User: The target is the large ribosomal subunit protein uL13 from the Parcubacteria group.

Target sequence: MEYTIDAASKILGRLATEVADLLQGKNDPRFDPARHSGNRVTVRNTDRMRTTGRKSKQKLYRHHSGYPGGLKEESLERLQKRDSRLVLKHAVNGMLPKNRLRALMLKNLTLLKQQS

Starting minibinder: PSKEEGLDFLLNVLSKYQDEVEEGKGVDQDLLQKLNEIAFSLFDALAESDEAFDEALGSYSLEELEKIQEDAGEYAPDAAEDADAFIDFVKSQ

Backbone model:
């Protein structure tokens, strides 16, 4: 099956979960975690994806001494500015099972910064 | 260069390789997967600590990294300078 998703205004974590579920074939009643679903997913407009649902980013620019989650969020924001496709691919990669099928599923993921 | 700057060279290689994919040019999927694995491993490790970054980077041999970066620069010529810069960074560690 082939799926196309518009990333515009979608929040990274929720979007990555949706993509990972589609790549695994969890949307199919015959889902089998031992089988490659063969599903293909295209995500468009990754430049318009939101990396956080938080209202204020100014708290992230304050001192984060001793708060490891803050460093991760700052790193993801920098990566989004560099290449939004990599942010989504990184998130999906972390949500897929660490098995021999992960690489095959990632091959079926197509990422586009804009619609075209 | 700092660890963050060194990682940036590799992320640039990956971005330029991904640009070739979007332009519809042929893509070596195995090379793309190797680039993704290295970049995301180092990205996650650096977010934890400098020591985690050193450990993750040390899990790869210099010869392996050189081969991957040479192949990336040949396939995506615009990435060749960043590929060379990443290898120079690795040698400096």

All structures and effects here are computed predictions, with no binding measurements behind them.

Does E22W/F43S make the binder stick better to the target?

Reply: No, predicted binding is far worse. In binder helix 1, E22 forms a salt bridge with target R85, and in helix 2, F43 rests against target S75, L76, L79 and H90. The candidate has no reliable pose, perhaps because it gives up both a charge pair and a large nonpolar surface.

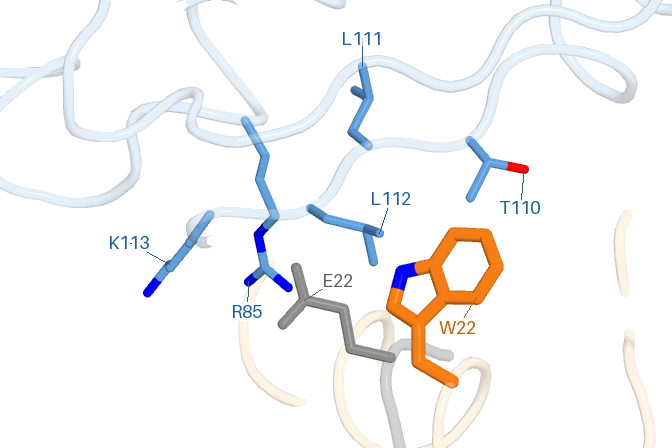
E22W is overlaid on the starting pose near target R85 and L112, with the old side chain gray, the new one orange and target residues blue. Dashes in these pictures mark polar contacts in a single prediction; only those that persist from model to model count as bonds in the text.

User: If we swap in Q18F/F43L/A47V, does the binder hold on any differently?

Reply: Yes, it is predicted to lose hold. F18 lies against target R85, L86 and K89 but lacks the backbone hydrogen bond between Q18 and R85. V47 reaches target Y67 and K72, while L43 keeps only H90 from the phenylalanine's patch. The added contacts may not repay those losses.

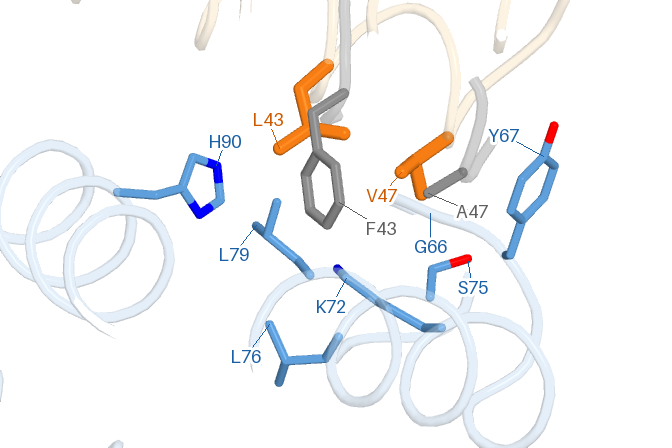
F43L and A47V are shown with target Y67, K72, L79 and H90.

User: Does D8W/E22D/F40P leave the target bound more firmly than the working design does?

Reply: No, far less firmly in the model, with no dependable placement. D8W removes the charge that pairs with target R82, and E22D shortens the reach toward target R85. Proline may also distort helix 2, where F40 sits against target K89 and H90.

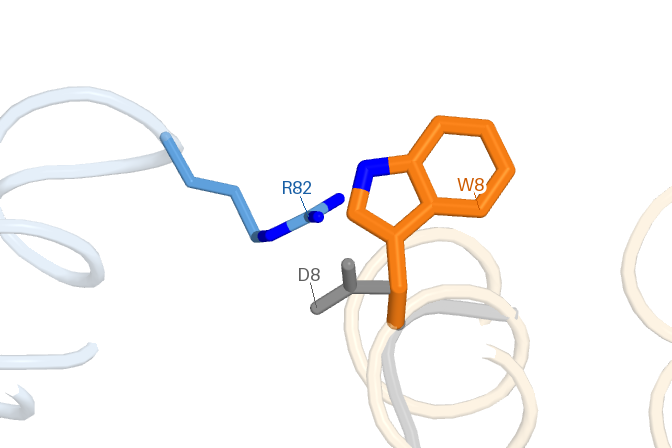
D8W is overlaid on the starting pose beside target R82.

User: Does E22L/F40L/D44E improve binding?

Reply: No, computed binding is much worse, and the pose is uncertain. Leucine cannot replace E22's salt bridge or F40's flat ring. D44 pairs with target K72 and hydrogen-bonds to target H90, a geometry that the longer glutamate might upset.

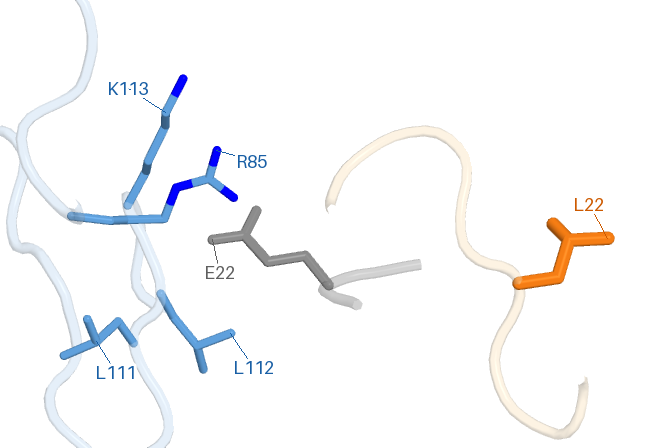
E22L is overlaid on the starting pose near target R85 and L112.

User: Does L11Y/F40E/F43M change the binder's hold?

Reply: Yes, the predicted hold drops sharply, leaving no trustworthy pose. L11 nestles against target L79 and R82, where tyrosine may be too bulky. Both interface phenylalanines of helix 2 go too, so the cause cannot be narrowed down.

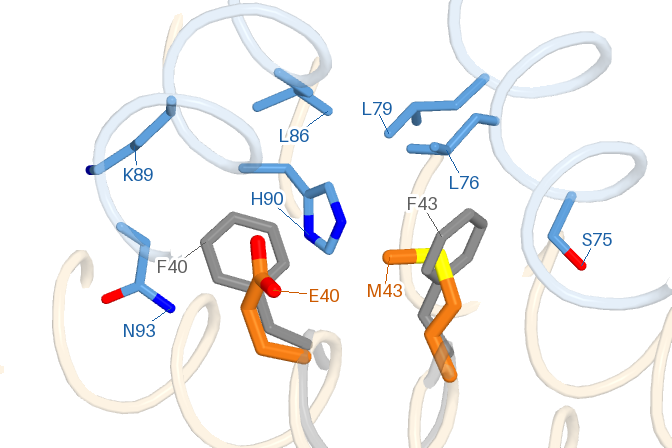
F43M and F40E are shown with target L76, L79, K89 and H90.

User: Is the target bound more firmly with E4D/E22H/F43M?

Reply: No, less firmly, according to the prediction. The shorter D4 loses E4's salt bridge to target R78, and H22 trades the bridge to target R85 for contact with target T110. M43 still touches target L79 and H90, but no longer S75 or L76. Each loss could contribute.

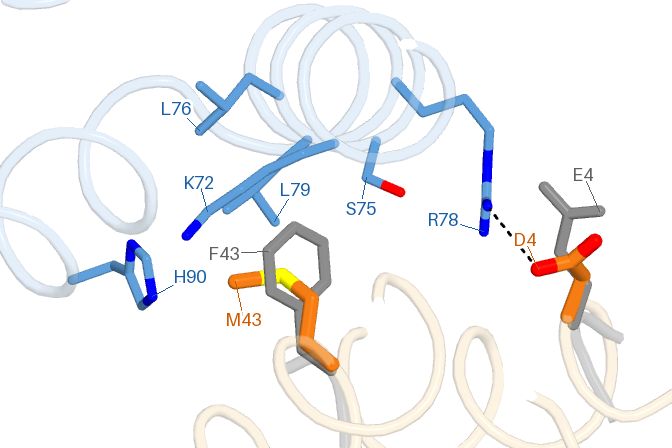
F43M and E4D are shown with target S75, L76, R78 and L79.

User: Does L11I/Q18S/D44H make the binder stick better?

Reply: No, it is expected to bind far worse, and no convincing pose emerges. Isoleucine reshapes the side chain against target L79, serine offers target R85 less surface, and histidine removes the negative charge facing target K72. Their separate effects are unknown.

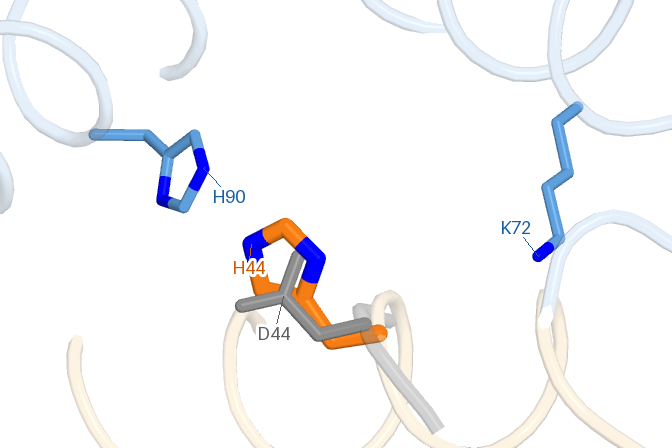
D44H is shown with target K72 and H90.

User: With E22Q/N36T/E37D, is the hold any different?

Reply: Yes, it is predicted to hold on better, so this becomes the working design. D37 forms a salt bridge with target R102, whereas E37 had no lasting contact. Q22 gives up a salt bridge but hydrogen-bonds to target R85 and the backbone of L111. T36 only grazes target K89, which N36 rested against, and binder D44 loses its bridge to target K72. The new link to R102 may outweigh the losses, though no mutation is tested alone.

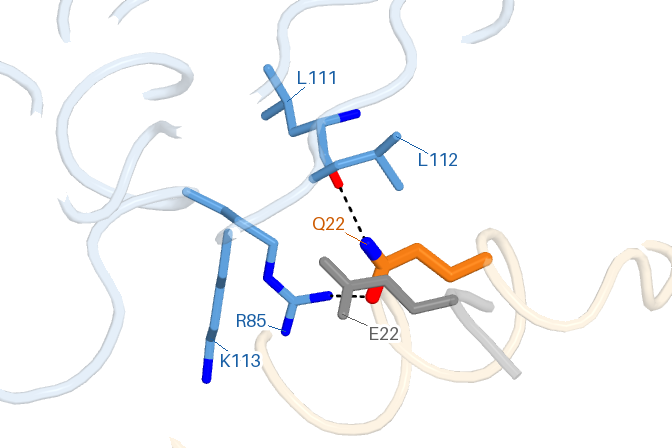
E22Q is shown with target R85, L111, L112 and K113.

User: Does Q33E/D44Y bind more firmly than this working design?

Reply: No, far less firmly in the prediction, without a credible pose. Q33E puts a charge against nonpolar target A103, while D44Y replaces a compact hydrogen-bond partner of target H90 with a bulky ring. Either could fit poorly.

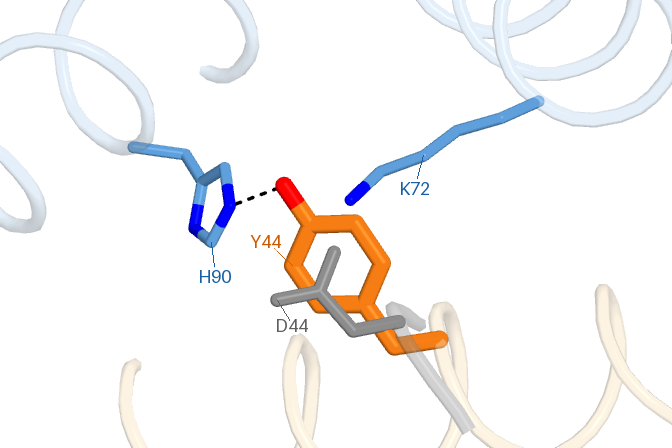
D44Y is shown with target K72 and H90.

User: Does F40I/F43P help the binder stick?

Reply: No, modelled binding is much worse, and the binder has no clear placement. The original rings cover target K89, H90 and N93, and S75, L76 and L79, respectively. Both replacements are smaller, and proline probably disturbs helix 2 as well.

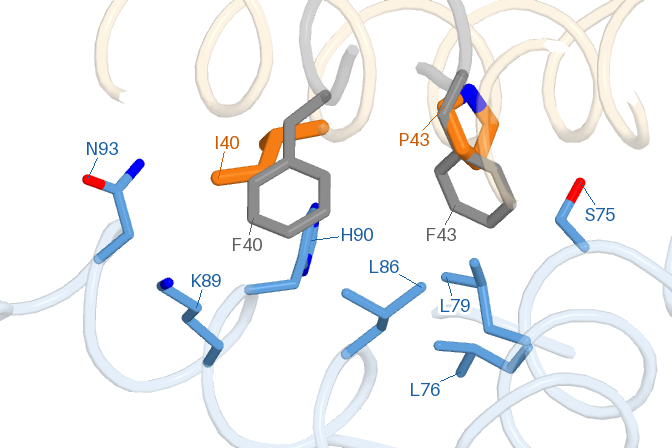
F40I and F43P are shown with target L76, L79, K89 and H90.

User: If we swap in N12D/K67E, does the hold change?

Reply: Yes, the computed hold improves, and both mutations are carried forward. N12's hydrogen bond to target R82 becomes a salt bridge with D12, a plausible source of the gain. Position 67, in binder helix 4, makes no persistent contact before or after, though its added negative charge might suit this basic target surface.

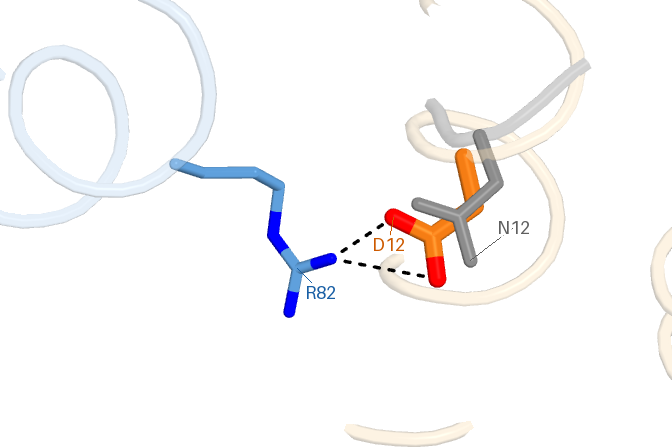
N12D is shown with target R82.

User: Does L14Y/Q29R leave the target more firmly bound?

Reply: No, it is predicted to be bound far less firmly. Y14 keeps L14's contact with target L86 and adds K89, while R29 moves off target K107 onto A103 and L104. Binder S15 and Q22 lose hydrogen bonds to target R85, and binder Q33 loses one to target N93. Extra bulk, or positive charge near K107, may shift the binder.

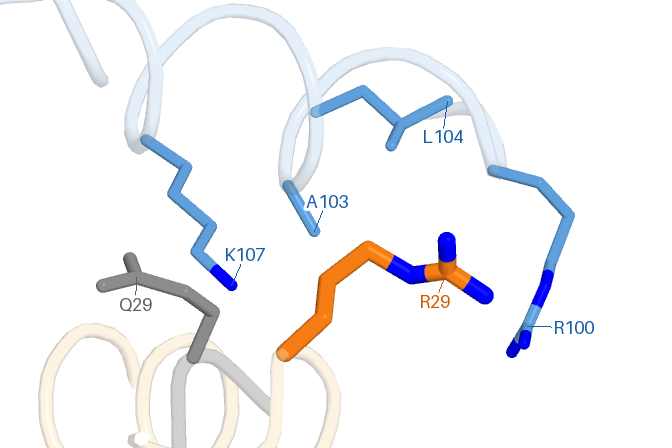
Q29R is shown with target R100, A103, L104 and K107.

User: Does D12Q/D44S make it stick better?

Reply: No, predicted binding is far worse. Q12 touches target R82 without a salt bridge, and binder L11 loses contact with that arginine. S44 keeps the hydrogen bond to target H90 but not the close packing. Removing negative charge opposite a basic surface is a likely cause.

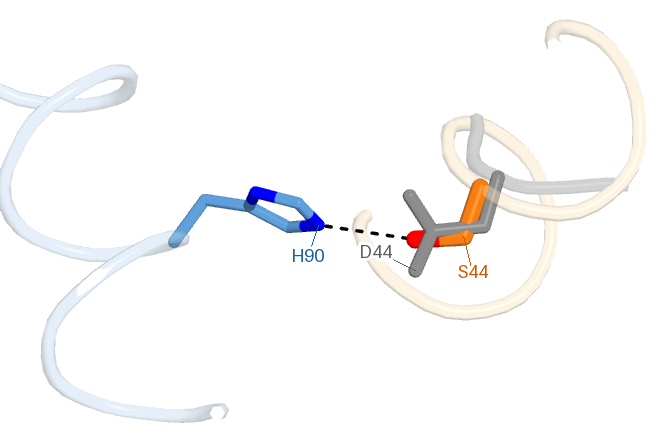
D44S is shown with target H90.

User: Does the binder hold on differently with E20A/L31E/S41A?

Reply: Yes, it holds on better in the model, making this the working design. None of these positions touches the target consistently, before or after, and binder F40 merely exchanges target L86 for N93. The contacts do not explain the gain, though alanine may stabilize the helices.

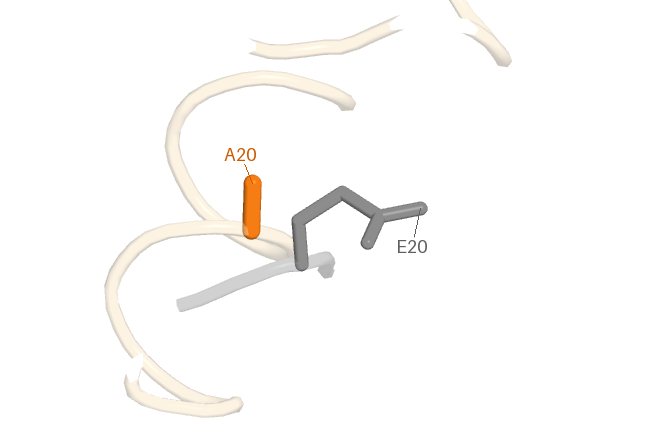
E20A is shown, with no target residue near enough to draw.

User: Is the target held more firmly with S15V/D37H?

Reply: No, the expected hold is far weaker, with no reliable pose. Valine lacks the hydroxyl that lets S15 hydrogen-bond to target D83. D37 hydrogen-bonds to target N93 and pairs with R102, and histidine cannot supply its charge. Both sites may need their small polar groups.

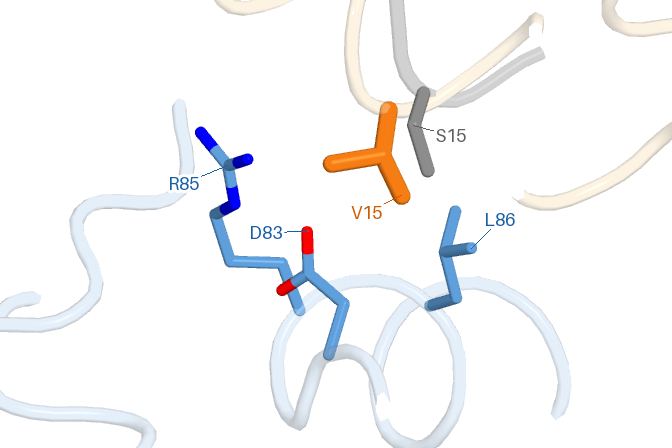
S15V is shown with target D83, R85 and L86.

User: Does L32M/F40Q/F43Y give better binding?

Reply: No, the prediction is much worse, and the placement is doubtful. L32 only brushes target K89, so the phenylalanines are likelier culprits. Glutamine removes the ring at 40, and tyrosine adds a hydroxyl near target L76 and L79, where it may be hard to bury.

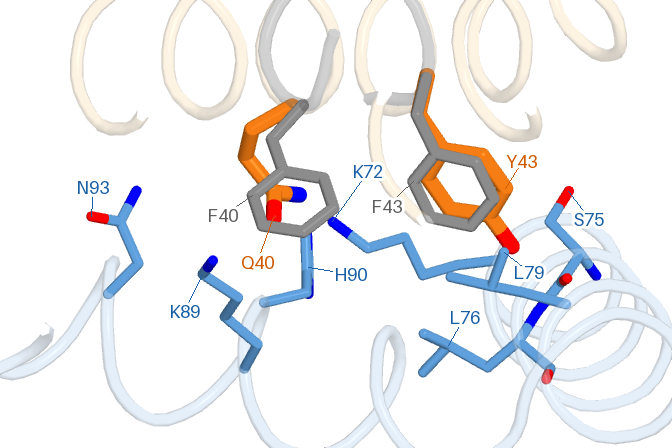
F40Q and F43Y are overlaid on the working design's pose near target L76, L79, K89 and H90.

User: Does swapping in D8E/Q18F/Q29E alter the hold?

Reply: Yes, the modelled hold weakens. E8 preserves the salt bridge to target R82. F18 again lies against target R85, L86 and K89, but forfeits the hydrogen bond Q18 now makes to K89. E29 keeps target K107 and loses L104, and binder Q22 lets go of the target's L111 backbone. Both Q18F candidates fare worse, hinting that a polar side chain suits position 18.

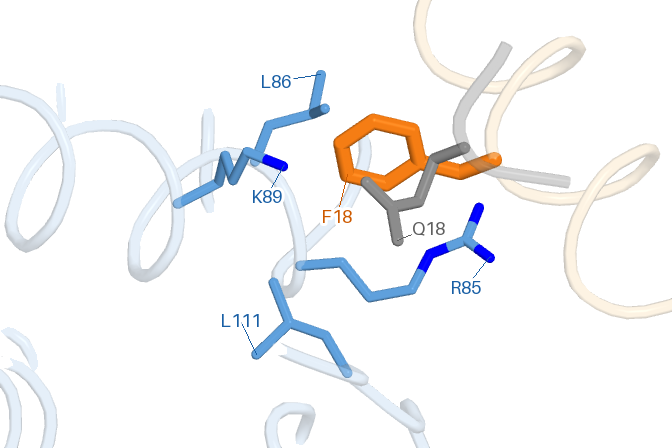
Q18F is shown with target R85, L86, K89 and L111.

User: Does E4W/D37L bind more firmly than the working design?

Reply: No, far less firmly by prediction. W4 leans on target S75 and R78 without E4's salt bridge, and L37 scarcely reaches target N93 and R102, the partners of D37. Binder D30 gains a bridge to target K107, but that apparently cannot make up for the lost charge pairs.

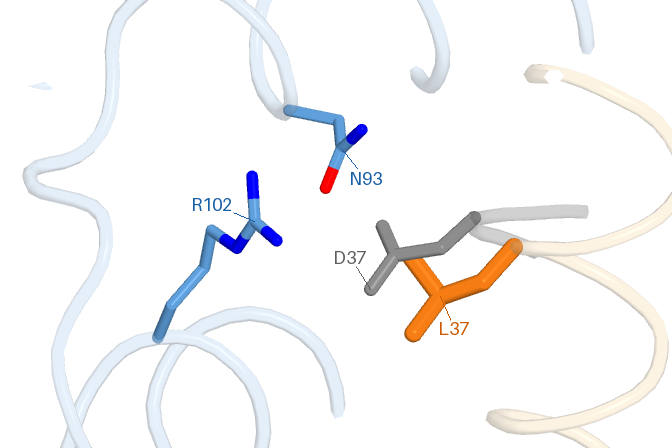
D37L is shown with target N93 and R102.

User: Which design comes out best, and what does this target want?

Reply: The best carries N12D/E20A/E22Q/L31E/N36T/E37D/S41A/K67E. It is predicted to bind far better than the start, with a confidently modelled interface.

Final sequence: PSKEEGLDFLLDVLSKYQDAVQEGKGVDQDELQKLTDIAFALFDALAESDEAFDEALGSYSLEELEEIQEDAGEYAPDAAEDADAFIDFVKSQ

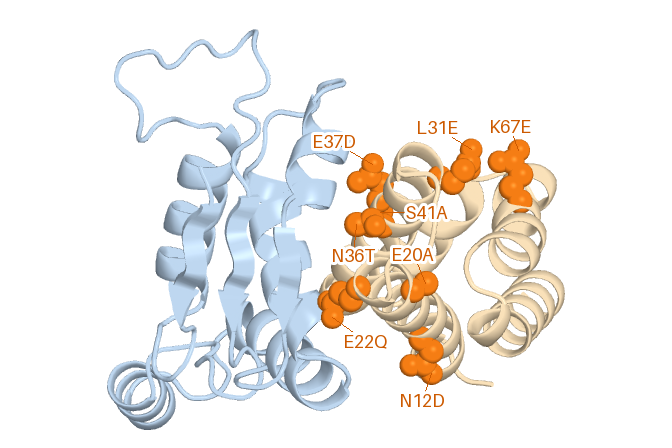
The final complex shows the target in pale blue, the binder in pale orange and the side chains that differ from the start as orange spheres.

The predictions favor a nonpolar center surrounded by acidic and polar side chains, though mutations always come in groups, so individual roles are inferred. At the center, binder L11 and L14 meet target L79 and L86, F40 covers target K89, H90 and N93, and F43 covers target S75, L76, L79 and H90. Every candidate replacing either phenylalanine fares worse.

Around them, the model favors acids facing the target's positive charges: binder E4 with R78, D8 and D12 with R82, D19 with R85, D37 with R102 and D44 with K72. Binder S15, Q18, Q22 and Q33 supply hydrogen bonds to target D83, K89, the L111 backbone and N93, respectively.

The predictions argue against prolines in helix 2, bulky or nonpolar replacements for these polar residues, and removing the acids at 4, 8, 12, 37 or 44.